Student: The target is a bacterial TGS domain-containing protein, with this sequence: MEEPGLNRVIRAGYELLNLQTYFTAGPNEVRAWTIRVGSTAPEAAAVIHTDFQKGFIRAEVIGFEDYVTHRGEQGAKDAGRWRLEGKEYVVADGDVIHFRFNV

The starting nanobody, numbered sequentially along its chain, is: DVQLVESGGGLVQPGGSLRLSCAASGFTSSIDSMSWFRQAPGKEREFIGAIQIRSGLAYYADSEKGRFTISRDNSKNTLYLQMNSLRPEDTAVYYCAAEDAEPDGRYSISVYWGQGTLVTVSS

Structure prediction before any mutation:
Amino acid sequence: MEEPGLNRVIRAGYELLNLQTYFTAGPNEVRAWTIRVGSTAPEAAAVIHTDFQKGFIRAEVIGFEDYVTHRGEQGAKDAGRWRLEGKEYVVADGDVIHFRFNV
Amino acid sequence: DVQLVESGGGLVQPGGSLRLSCAASGFTSSIDSMSWFRQAPGKEREFIGAIQIRSGLAYYADSEKGRFTISRDNSKNTLYLQMNSLRPEDTAVYYCAAEDAEPDGRYSISVYWGQGTLVTVSS
Repeated sequence: MEEPGLNRVIRAGYELLNLQTYFTAGPNEVRAWTIRVGSTAPEAAAVIHTDFQKGFIRAEVIGFEDYVTHRGEQGAKDAGRWRLEGKEYVVADGDVIHFRFNV
Repeated sequence: DVQLVESGGGLVQPGGSLRLSCAASGFTSSIDSMSWFRQAPGKEREFIGAIQIRSGLAYYADSEKGRFTISRDNSKNTLYLQMNSLRPEDTAVYYCAAEDAEPDGRYSISVYWGQGTLVTVSS
């Protein structure tokens, strides 16, 4: 299931509050997460669970346009648009992210 | 249970090559990645690269300059790190790790680690 841009009713409020969205996509569902514009990857991971900021190893990222253009994760991988990002990466609106943690 | 055993470390001269192995067992279907790290004396553990188990896609940290290659032998469930053009700066304990995907697919947690294998690059 895909939720592009999500809850359109709320998007105007997001811009006013300096908020943006990233997604996590699993085999059974896609989840949307709200973060402040300018959040780093570890800060974005903390929205899932506060402990994940400390244990952050890396983020596997596909930009929103690349995800749509290449019709998902496999297409983005085949096109070379699937990226490894570290703790200094600033998350972009619509990023599809798989976080990896040490716990 | 997941077990990882590294081997193949040793003393090698600058410019030489070495291939490390990581024999894995006990994987469940939720293990979705295997990776190599290293830790030089006095430094933090550094991610080298990983391979996705399902796709076979290997990828590397930006700091790696194309001297290292990650591959996997599915029939033996063994991960390899081929290291070429070795330099004294590559001296470190090298670790193999495995990562477990959370059932909802939101993230991977519980990184399993081997005991490490020492690589020394010195004349």

Tutor: All structures and effects on binding here are computed rather than measured.

Student: What do the nanobody mutations G105R and Y107S do in the first round?

Tutor: In CDR3, Gly105 grazes the target's Ala25, Gly26, Pro27 and His98, while Tyr107 rests against its Ile48, Phe52, Phe99 and Phe101. Computed binding goes down sharply, and no reliable complex emerges. Removing the ring from that hydrophobic patch or crowding the glycine's space could each be responsible.

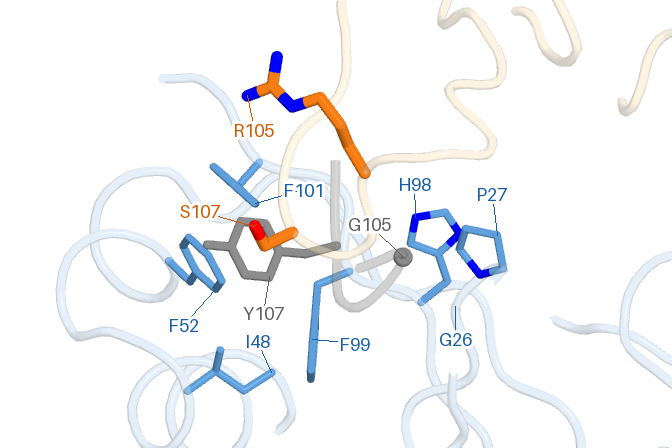
G105R and Y107S are shown near target Gly26, Phe52 and Phe101, with old side chains gray, new ones orange and target residues blue. Only one of the repeated predictions is pictured each time, with dashes for its possible hydrogen bonds; the text follows the consensus of the predictions, so the two can differ.

Student: What about S33Q with Y59W, again on the starting design?

Tutor: Ser33 in CDR1 lightly contacts target Arg58 and Arg100. Tyr59 in CDR2 hydrogen-bonds to target Arg58 and Glu60 and lies against Trp82 and Leu84. The pair is predicted to bind far more weakly, with no dependable placement. Tryptophan lacks tyrosine's hydroxyl, and both mutations add bulk, so either may be at fault.

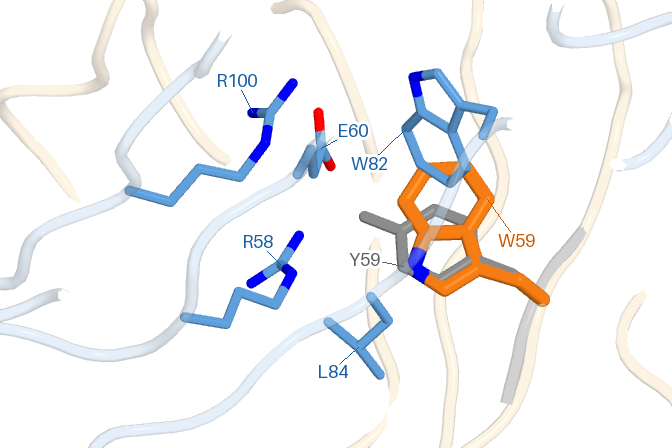
Y59W is overlaid on the earlier pose beside target Arg58, Glu60, Trp82 and Leu84.

Student: And Y107E alone?

Tutor: This replaces the ring lying against the target's Ile48 and neighboring phenylalanines. The variant ranks far worse, and its position on the target is uncertain. A carboxylate is costly to bury, so it probably makes a poor substitute in this hydrophobic patch.

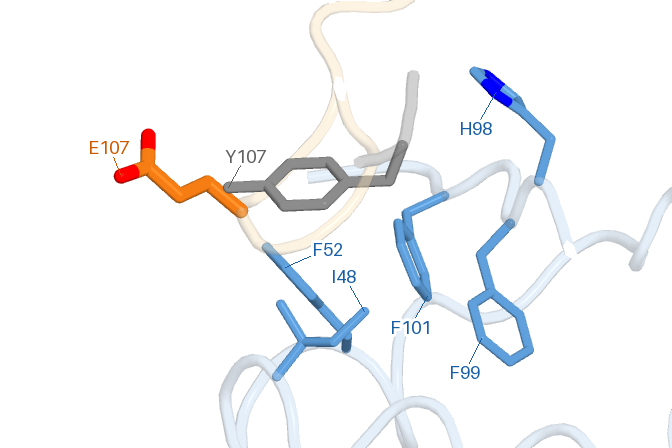
Y107E is overlaid on the earlier pose among target Ile48, Phe52, Phe99 and Phe101.

Student: How does S33V fare?

Tutor: Ser33 only brushes target Arg58 and Arg100. Valine is predicted to impair binding severely, leaving no convincing complex. Such light contacts don't explain the size of the loss, though a small polar side chain may be what fits beside those arginines.

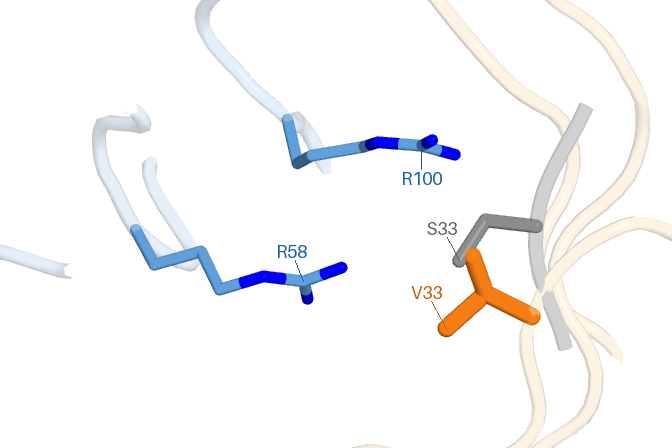
S33V appears beside target Arg58 and Arg100.

Student: What happens with E99R?

Tutor: Glu99 in CDR3 forms salt bridges with those same target arginines. Computed binding drops steeply, and the nanobody has no settled position. Reversing the charge likely turns attraction into repulsion.

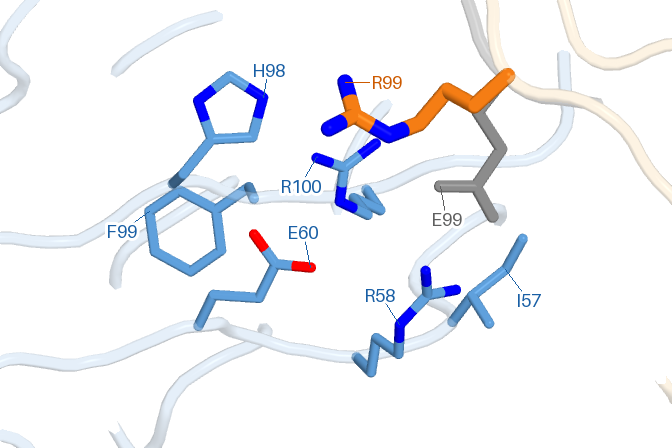
E99R is superimposed on the earlier pose near target Arg58, Glu60 and Arg100.

Student: Suppose the mutations are E99A and V111T?

Tutor: Glu99 pairs with the target arginines, whereas Val111 has no consistent partner on the target. This design is predicted to bind much worse and cannot be placed reliably. Losing the salt bridges is the likelier cause, although the two mutations aren't separated.

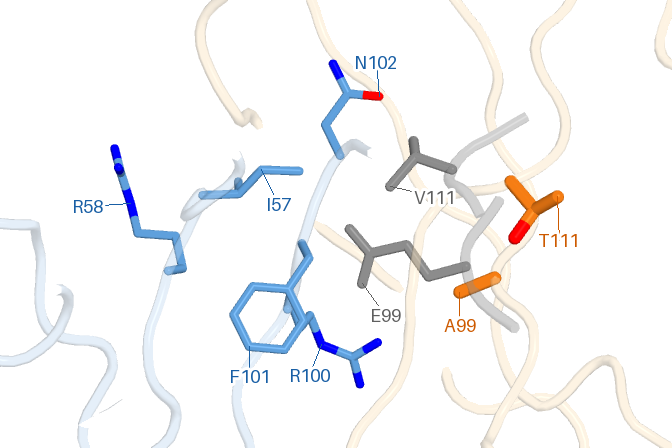
E99A and V111T are shown with target Arg58, Arg100 and Phe101.

Student: What comes of Y107R with I109D?

Tutor: Tyr107 occupies the target's hydrophobic patch, and Ile109 leans on target Val103. Together the mutations are predicted to impair binding greatly, with no trustworthy arrangement. Both put charges where nonpolar surfaces meet, which plausibly makes shedding water too costly.

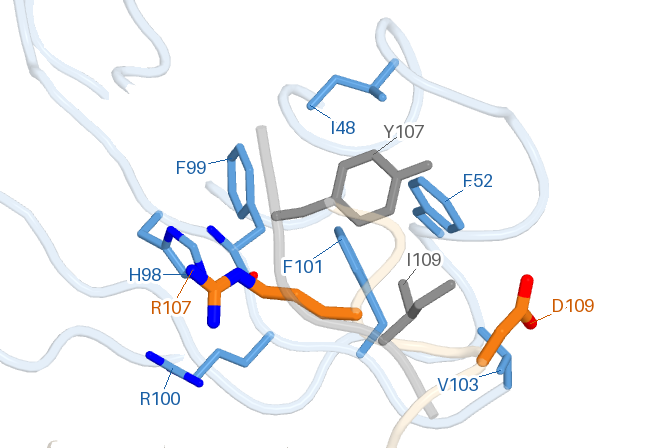
Y107R and I109D are overlaid on the earlier pose near target Phe52, Phe101 and Val103.

Student: And the round with Q52E and R106E?

Tutor: Gln52 in CDR2 hydrogen-bonds to target Lys77 and touches Trp82. Arg106 in CDR3 lies against target Thr24, Trp33 and the similarly charged Arg31. The variant ranks far worse, without a credible complex. Acids near lysine and arginine look attractive on paper, so simple charge pairing doesn't explain this result.

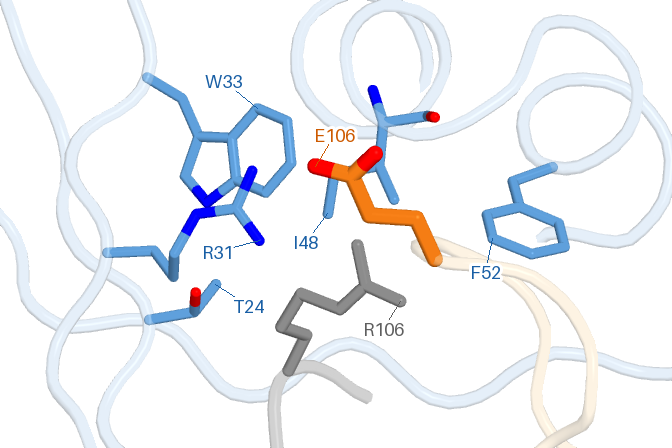
R106E is superimposed on the earlier pose beside target Thr24, Arg31 and Trp33.

Student: What about R106Y with S110I?

Tutor: Arg106 has that close approach to target Arg31, and Ser110 just reaches target Phe101. Computed binding goes up, making this the best design so far, and both mutations carry forward. Tyr106 contacts target Thr24, Glu29 and Arg31 and hydrogen-bonds to Glu29. Ile110 forms a backbone-to-backbone hydrogen bond with target Phe101, and the binder's Asp104 no longer sits close to target Glu29. Less repulsion may help, as may isoleucine's preference for an extended backbone, but neither mutation can take the credit alone.

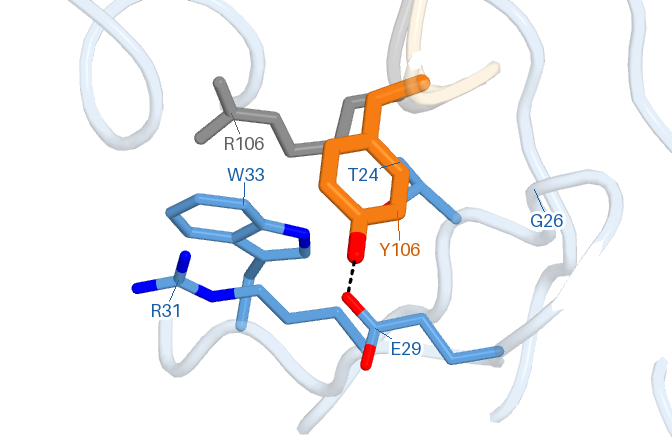
R106Y is shown with target Thr24, Glu29, Arg31 and Trp33.

Student: How does E99Q affect that design?

Tutor: Glu99 bridges to target Arg58 and Arg100. With glutamine, the nanobody is predicted to bind far more weakly and lacks a clear placement. Glutamine keeps nearly the same shape and can still hydrogen-bond, which suggests that the negative charge itself matters.

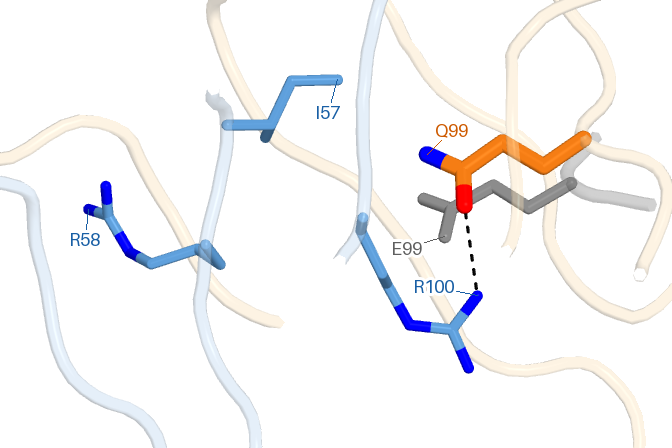
E99Q appears near target Ile57, Arg58 and Arg100.

Student: What do I109H and I110Y do?

Tutor: Ile109 touches target Val103, and Ile110 pairs its backbone with target Phe101. Computed binding falls a long way, with no reliable complex. Isoleucine branches close to the backbone and suits strand-like pairing, so two bulky rings might disturb that geometry. Their separate effects are unknown.

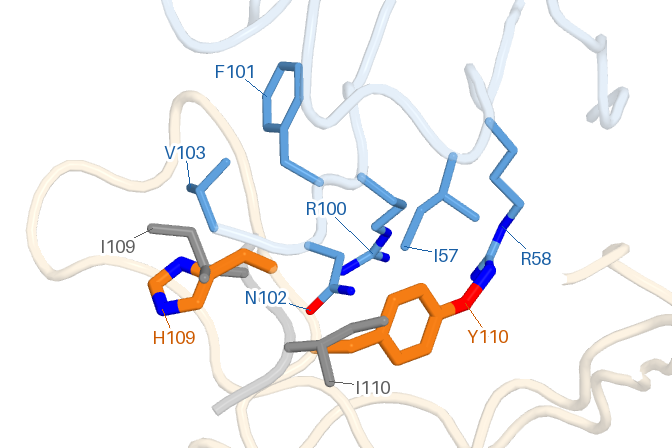
I109H and I110Y are shown near target Ile57, Phe101 and Val103.

Student: And E102S?

Tutor: The binder's Glu102, in CDR3, makes no persistent contact with the target. The mutation is predicted to improve binding and joins the best design so far. Ser102 has no steady partner either, though Tyr106 now also touches target Ala25. Direct contacts don't account for the gain; a change in the loop's shape or charge might.

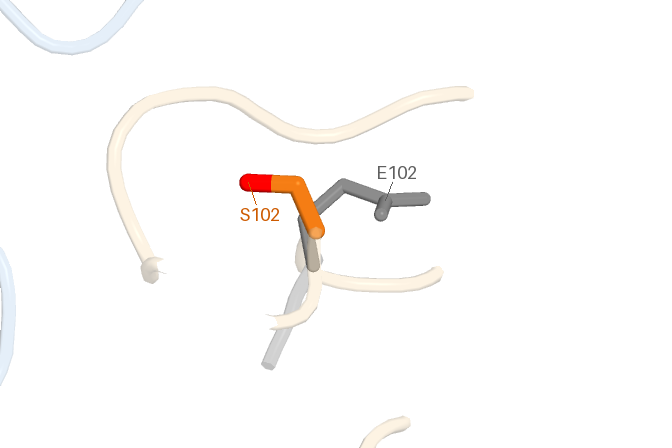
E102S is shown with no target residue close enough to draw.

Student: What happens with S108K?

Tutor: Ser108 hydrogen-bonds to target His98, pairs its backbone with Phe99 and Phe101, and sits against Arg100. Lysine ranks far worse, and the binding geometry becomes uncertain. A long positive side chain probably fits badly so close to the target strand and its arginine.

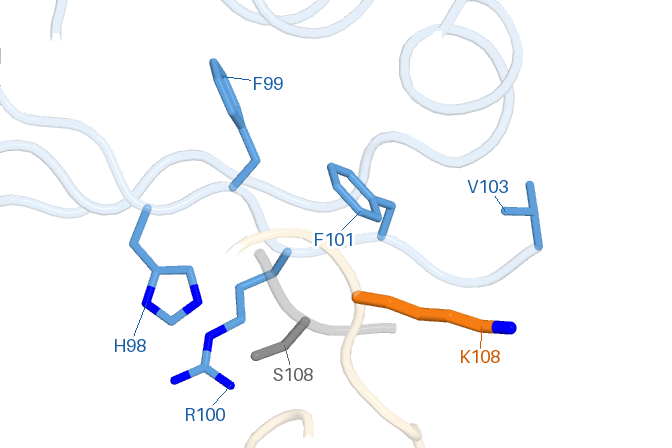
S108K appears alongside target His98, Phe99, Arg100 and Phe101.

Student: How about G105P with Y107S?

Tutor: At this stage Gly105 makes a backbone hydrogen bond to target His98, and Tyr107 still fills the hydrophobic patch. The variant is predicted to bind much worse, and the nanobody shifts. Pro105 rests on target Gly26 and His98, while Ser107 only skims Phe101.

Ser33 and Tyr106 gain hydrogen bonds to target Arg58 and Thr24, respectively. However, the binder's Phe47 loses target Ile57, its Gln52 and Leu57 lose target Lys77, and its Asp62 approaches the similarly charged target Glu85. The missing ring is a likely cause, though proline may contribute.

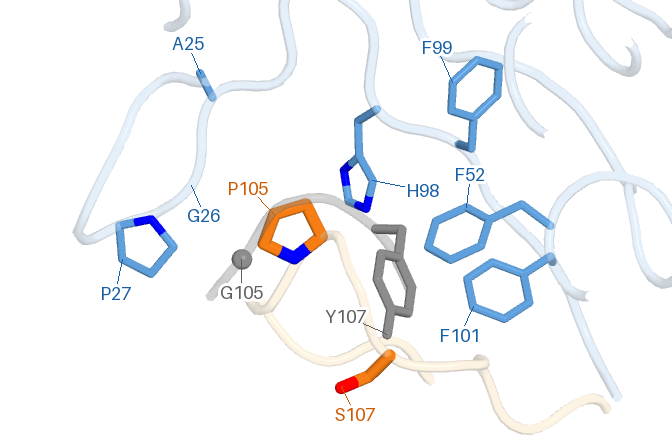
G105P and Y107S are shown with target Gly26, Phe52, His98 and Phe101.

Student: What comes of Y106L with S108T?

Tutor: Tyr106 contacts target Thr24, Ala25, Gly26, Glu29 and Arg31, with a hydrogen bond to Glu29, while Ser108 runs along the target strand from His98 to Phe101. This pair is predicted to bind more tightly, so both enter the best design so far.

Leu106 keeps those neighbors except Gly26 and gives up the hydrogen bond. Thr108 retains the backbone pairing, the Arg100 contact and a hydrogen bond to His98, though the backbone bond to His98 goes. The binder's Phe47 and Ile110 gain packing against target Leu84 and Phe101, respectively, while its Asp104 is again near target Glu29. A snugger overall fit may outweigh that repulsion.

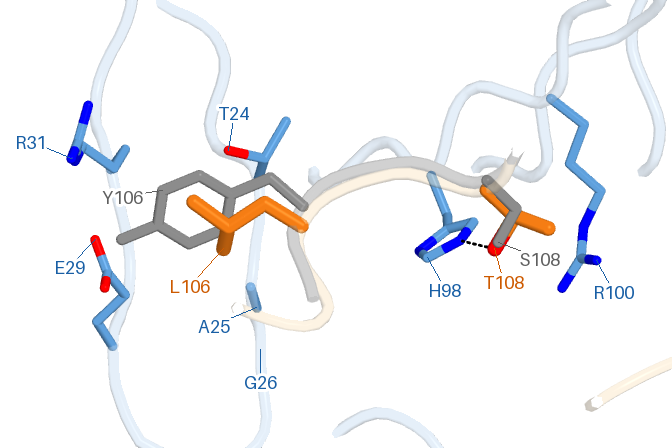
Y106L and S108T appear with target Thr24, Glu29, Arg31, His98 and Arg100.

Student: What does L106Y do, with Thr108 left in place?

Tutor: Leu106 lies against target Thr24, Ala25, Glu29 and Arg31. Computed binding goes down sharply, so leucine stays. Tyrosine regains the Gly26 contact and the Glu29 hydrogen bond, and the binder's Asp104 is no longer close to that glutamate. These favorable-looking contacts don't explain the loss, but the comparison does isolate a predicted preference for leucine when Thr108 is present.

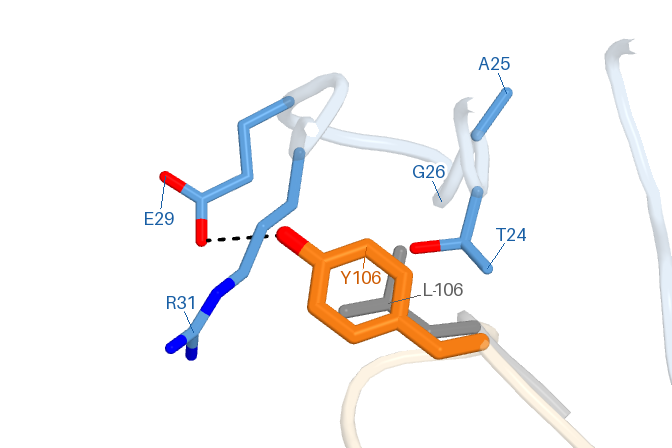
L106Y is shown beside target Thr24, Ala25, Gly26, Glu29 and Arg31.

Student: And Y59K with E99A?

Tutor: Tyr59 hydrogen-bonds to target Arg58 and Glu60 and nestles against Arg58, Trp82 and Leu84. Glu99 pairs with target Arg58 and Arg100. The combination ranks far worse, with no dependable placement. It removes an acid and adds a positive charge around Arg58, which is probably unfavorable, although losing Glu99 could be enough by itself.

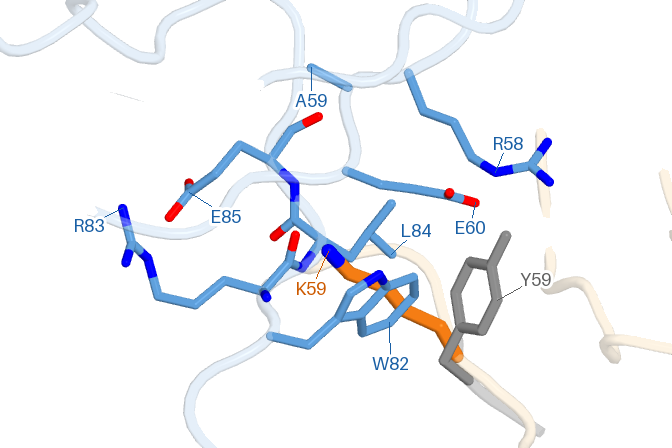
Y59K is overlaid on the earlier pose near target Arg58, Glu60, Trp82 and Leu84.

Student: How do Y59E and Y107Q fare?

Tutor: Tyr59 has the same partners, and Tyr107 now rests on target Phe52 and Phe101. The design is predicted to bind far more weakly, and no convincing complex forms. Losing aromatic packing at both sites is a plausible reason, and Glu59 might also repel target Glu60.

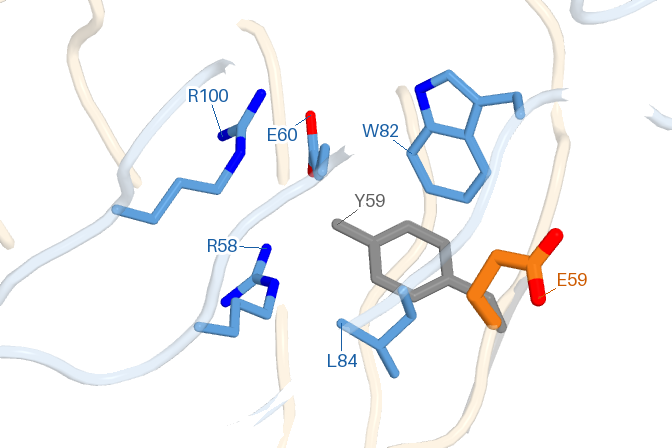
Y59E is superimposed on the earlier pose beside target Arg58, Glu60, Trp82 and Leu84.

Student: What about D32Y with Y107I?

Tutor: Asp32 in CDR1 forms a salt bridge with target Arg100, and Tyr107 meets target Phe52 and Phe101. These mutations are predicted to impair binding heavily, leaving the arrangement unresolved. Tyrosine cannot replace the acid's charge, and isoleucine, though hydrophobic, may not reproduce a flat ring's fit. Either could explain it.

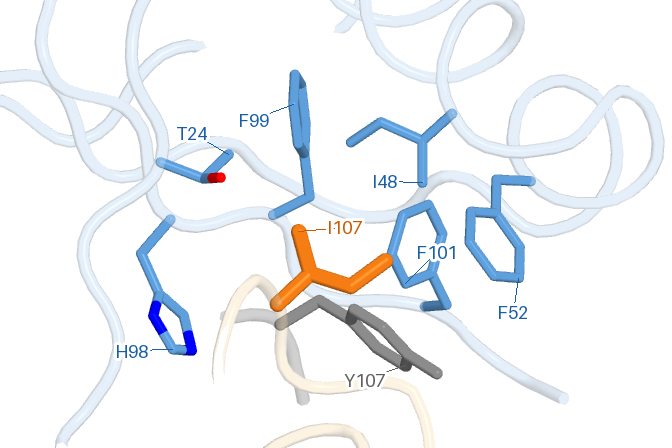
Y107I appears among target Ile48, Phe52, Phe99 and Phe101.

Student: Which design is best overall?

Tutor: The one carrying E102S, R106L, S108T and S110I. It ranks far better than the start, and its interface is predicted with confidence. Its sequence is: DVQLVESGGGLVQPGGSLRLSCAASGFTSSIDSMSWFRQAPGKEREFIGAIQIRSGLAYYADSEKGRFTISRDNSKNTLYLQMNSLRPEDTAVYYCAAEDASPDGLYTIIVYWGQGTLVTVSS

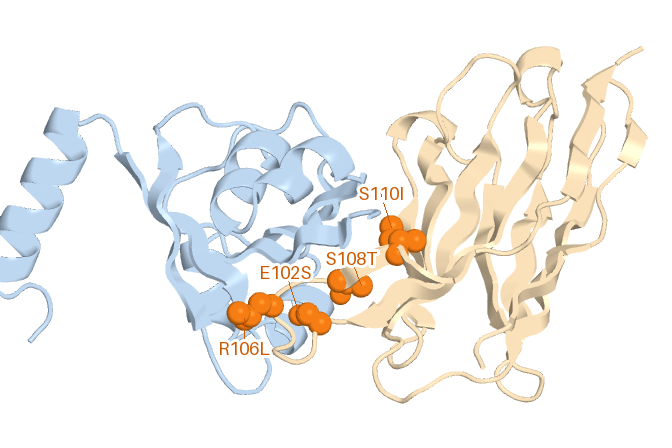
The whole final complex shows the target in pale blue and the binder in pale orange, with side chains that differ from the start as orange spheres.

Student: So what does this target want from a binder?

Tutor: The predictions favor acids facing target Arg58 and Arg100: most clearly the binder's Glu99, probably also Asp32, with small, polar Ser33 alongside. They favor aromatic Tyr107 against target Phe52 and Phe101, followed by a CDR3 stretch that pairs with the target's backbone at Phe99 and Phe101. That stretch takes a compact serine or threonine at 108 and, in the best design, isoleucines at 109 and 110. At binder position 106, leucine is preferred to tyrosine, at least alongside Thr108.

The binder's Tyr59 offers both a ring and hydrogen bonding around target Arg58, Glu60, Trp82 and Leu84, and its Gln52 hydrogen-bonds to target Lys77, though neither is changed alone. Its Phe37, Phe47 and Leu57 add hydrophobic contacts whose importance is untested.

The predictions argue against neutralizing or reversing the charge at binder position 99, removing the ring at 107, enlarging 33, or placing a long positive side chain at 108. With less certainty, since those mutations come in pairs, they also disfavor replacing Tyr59 or swapping the isoleucines at 109 and 110 for rings.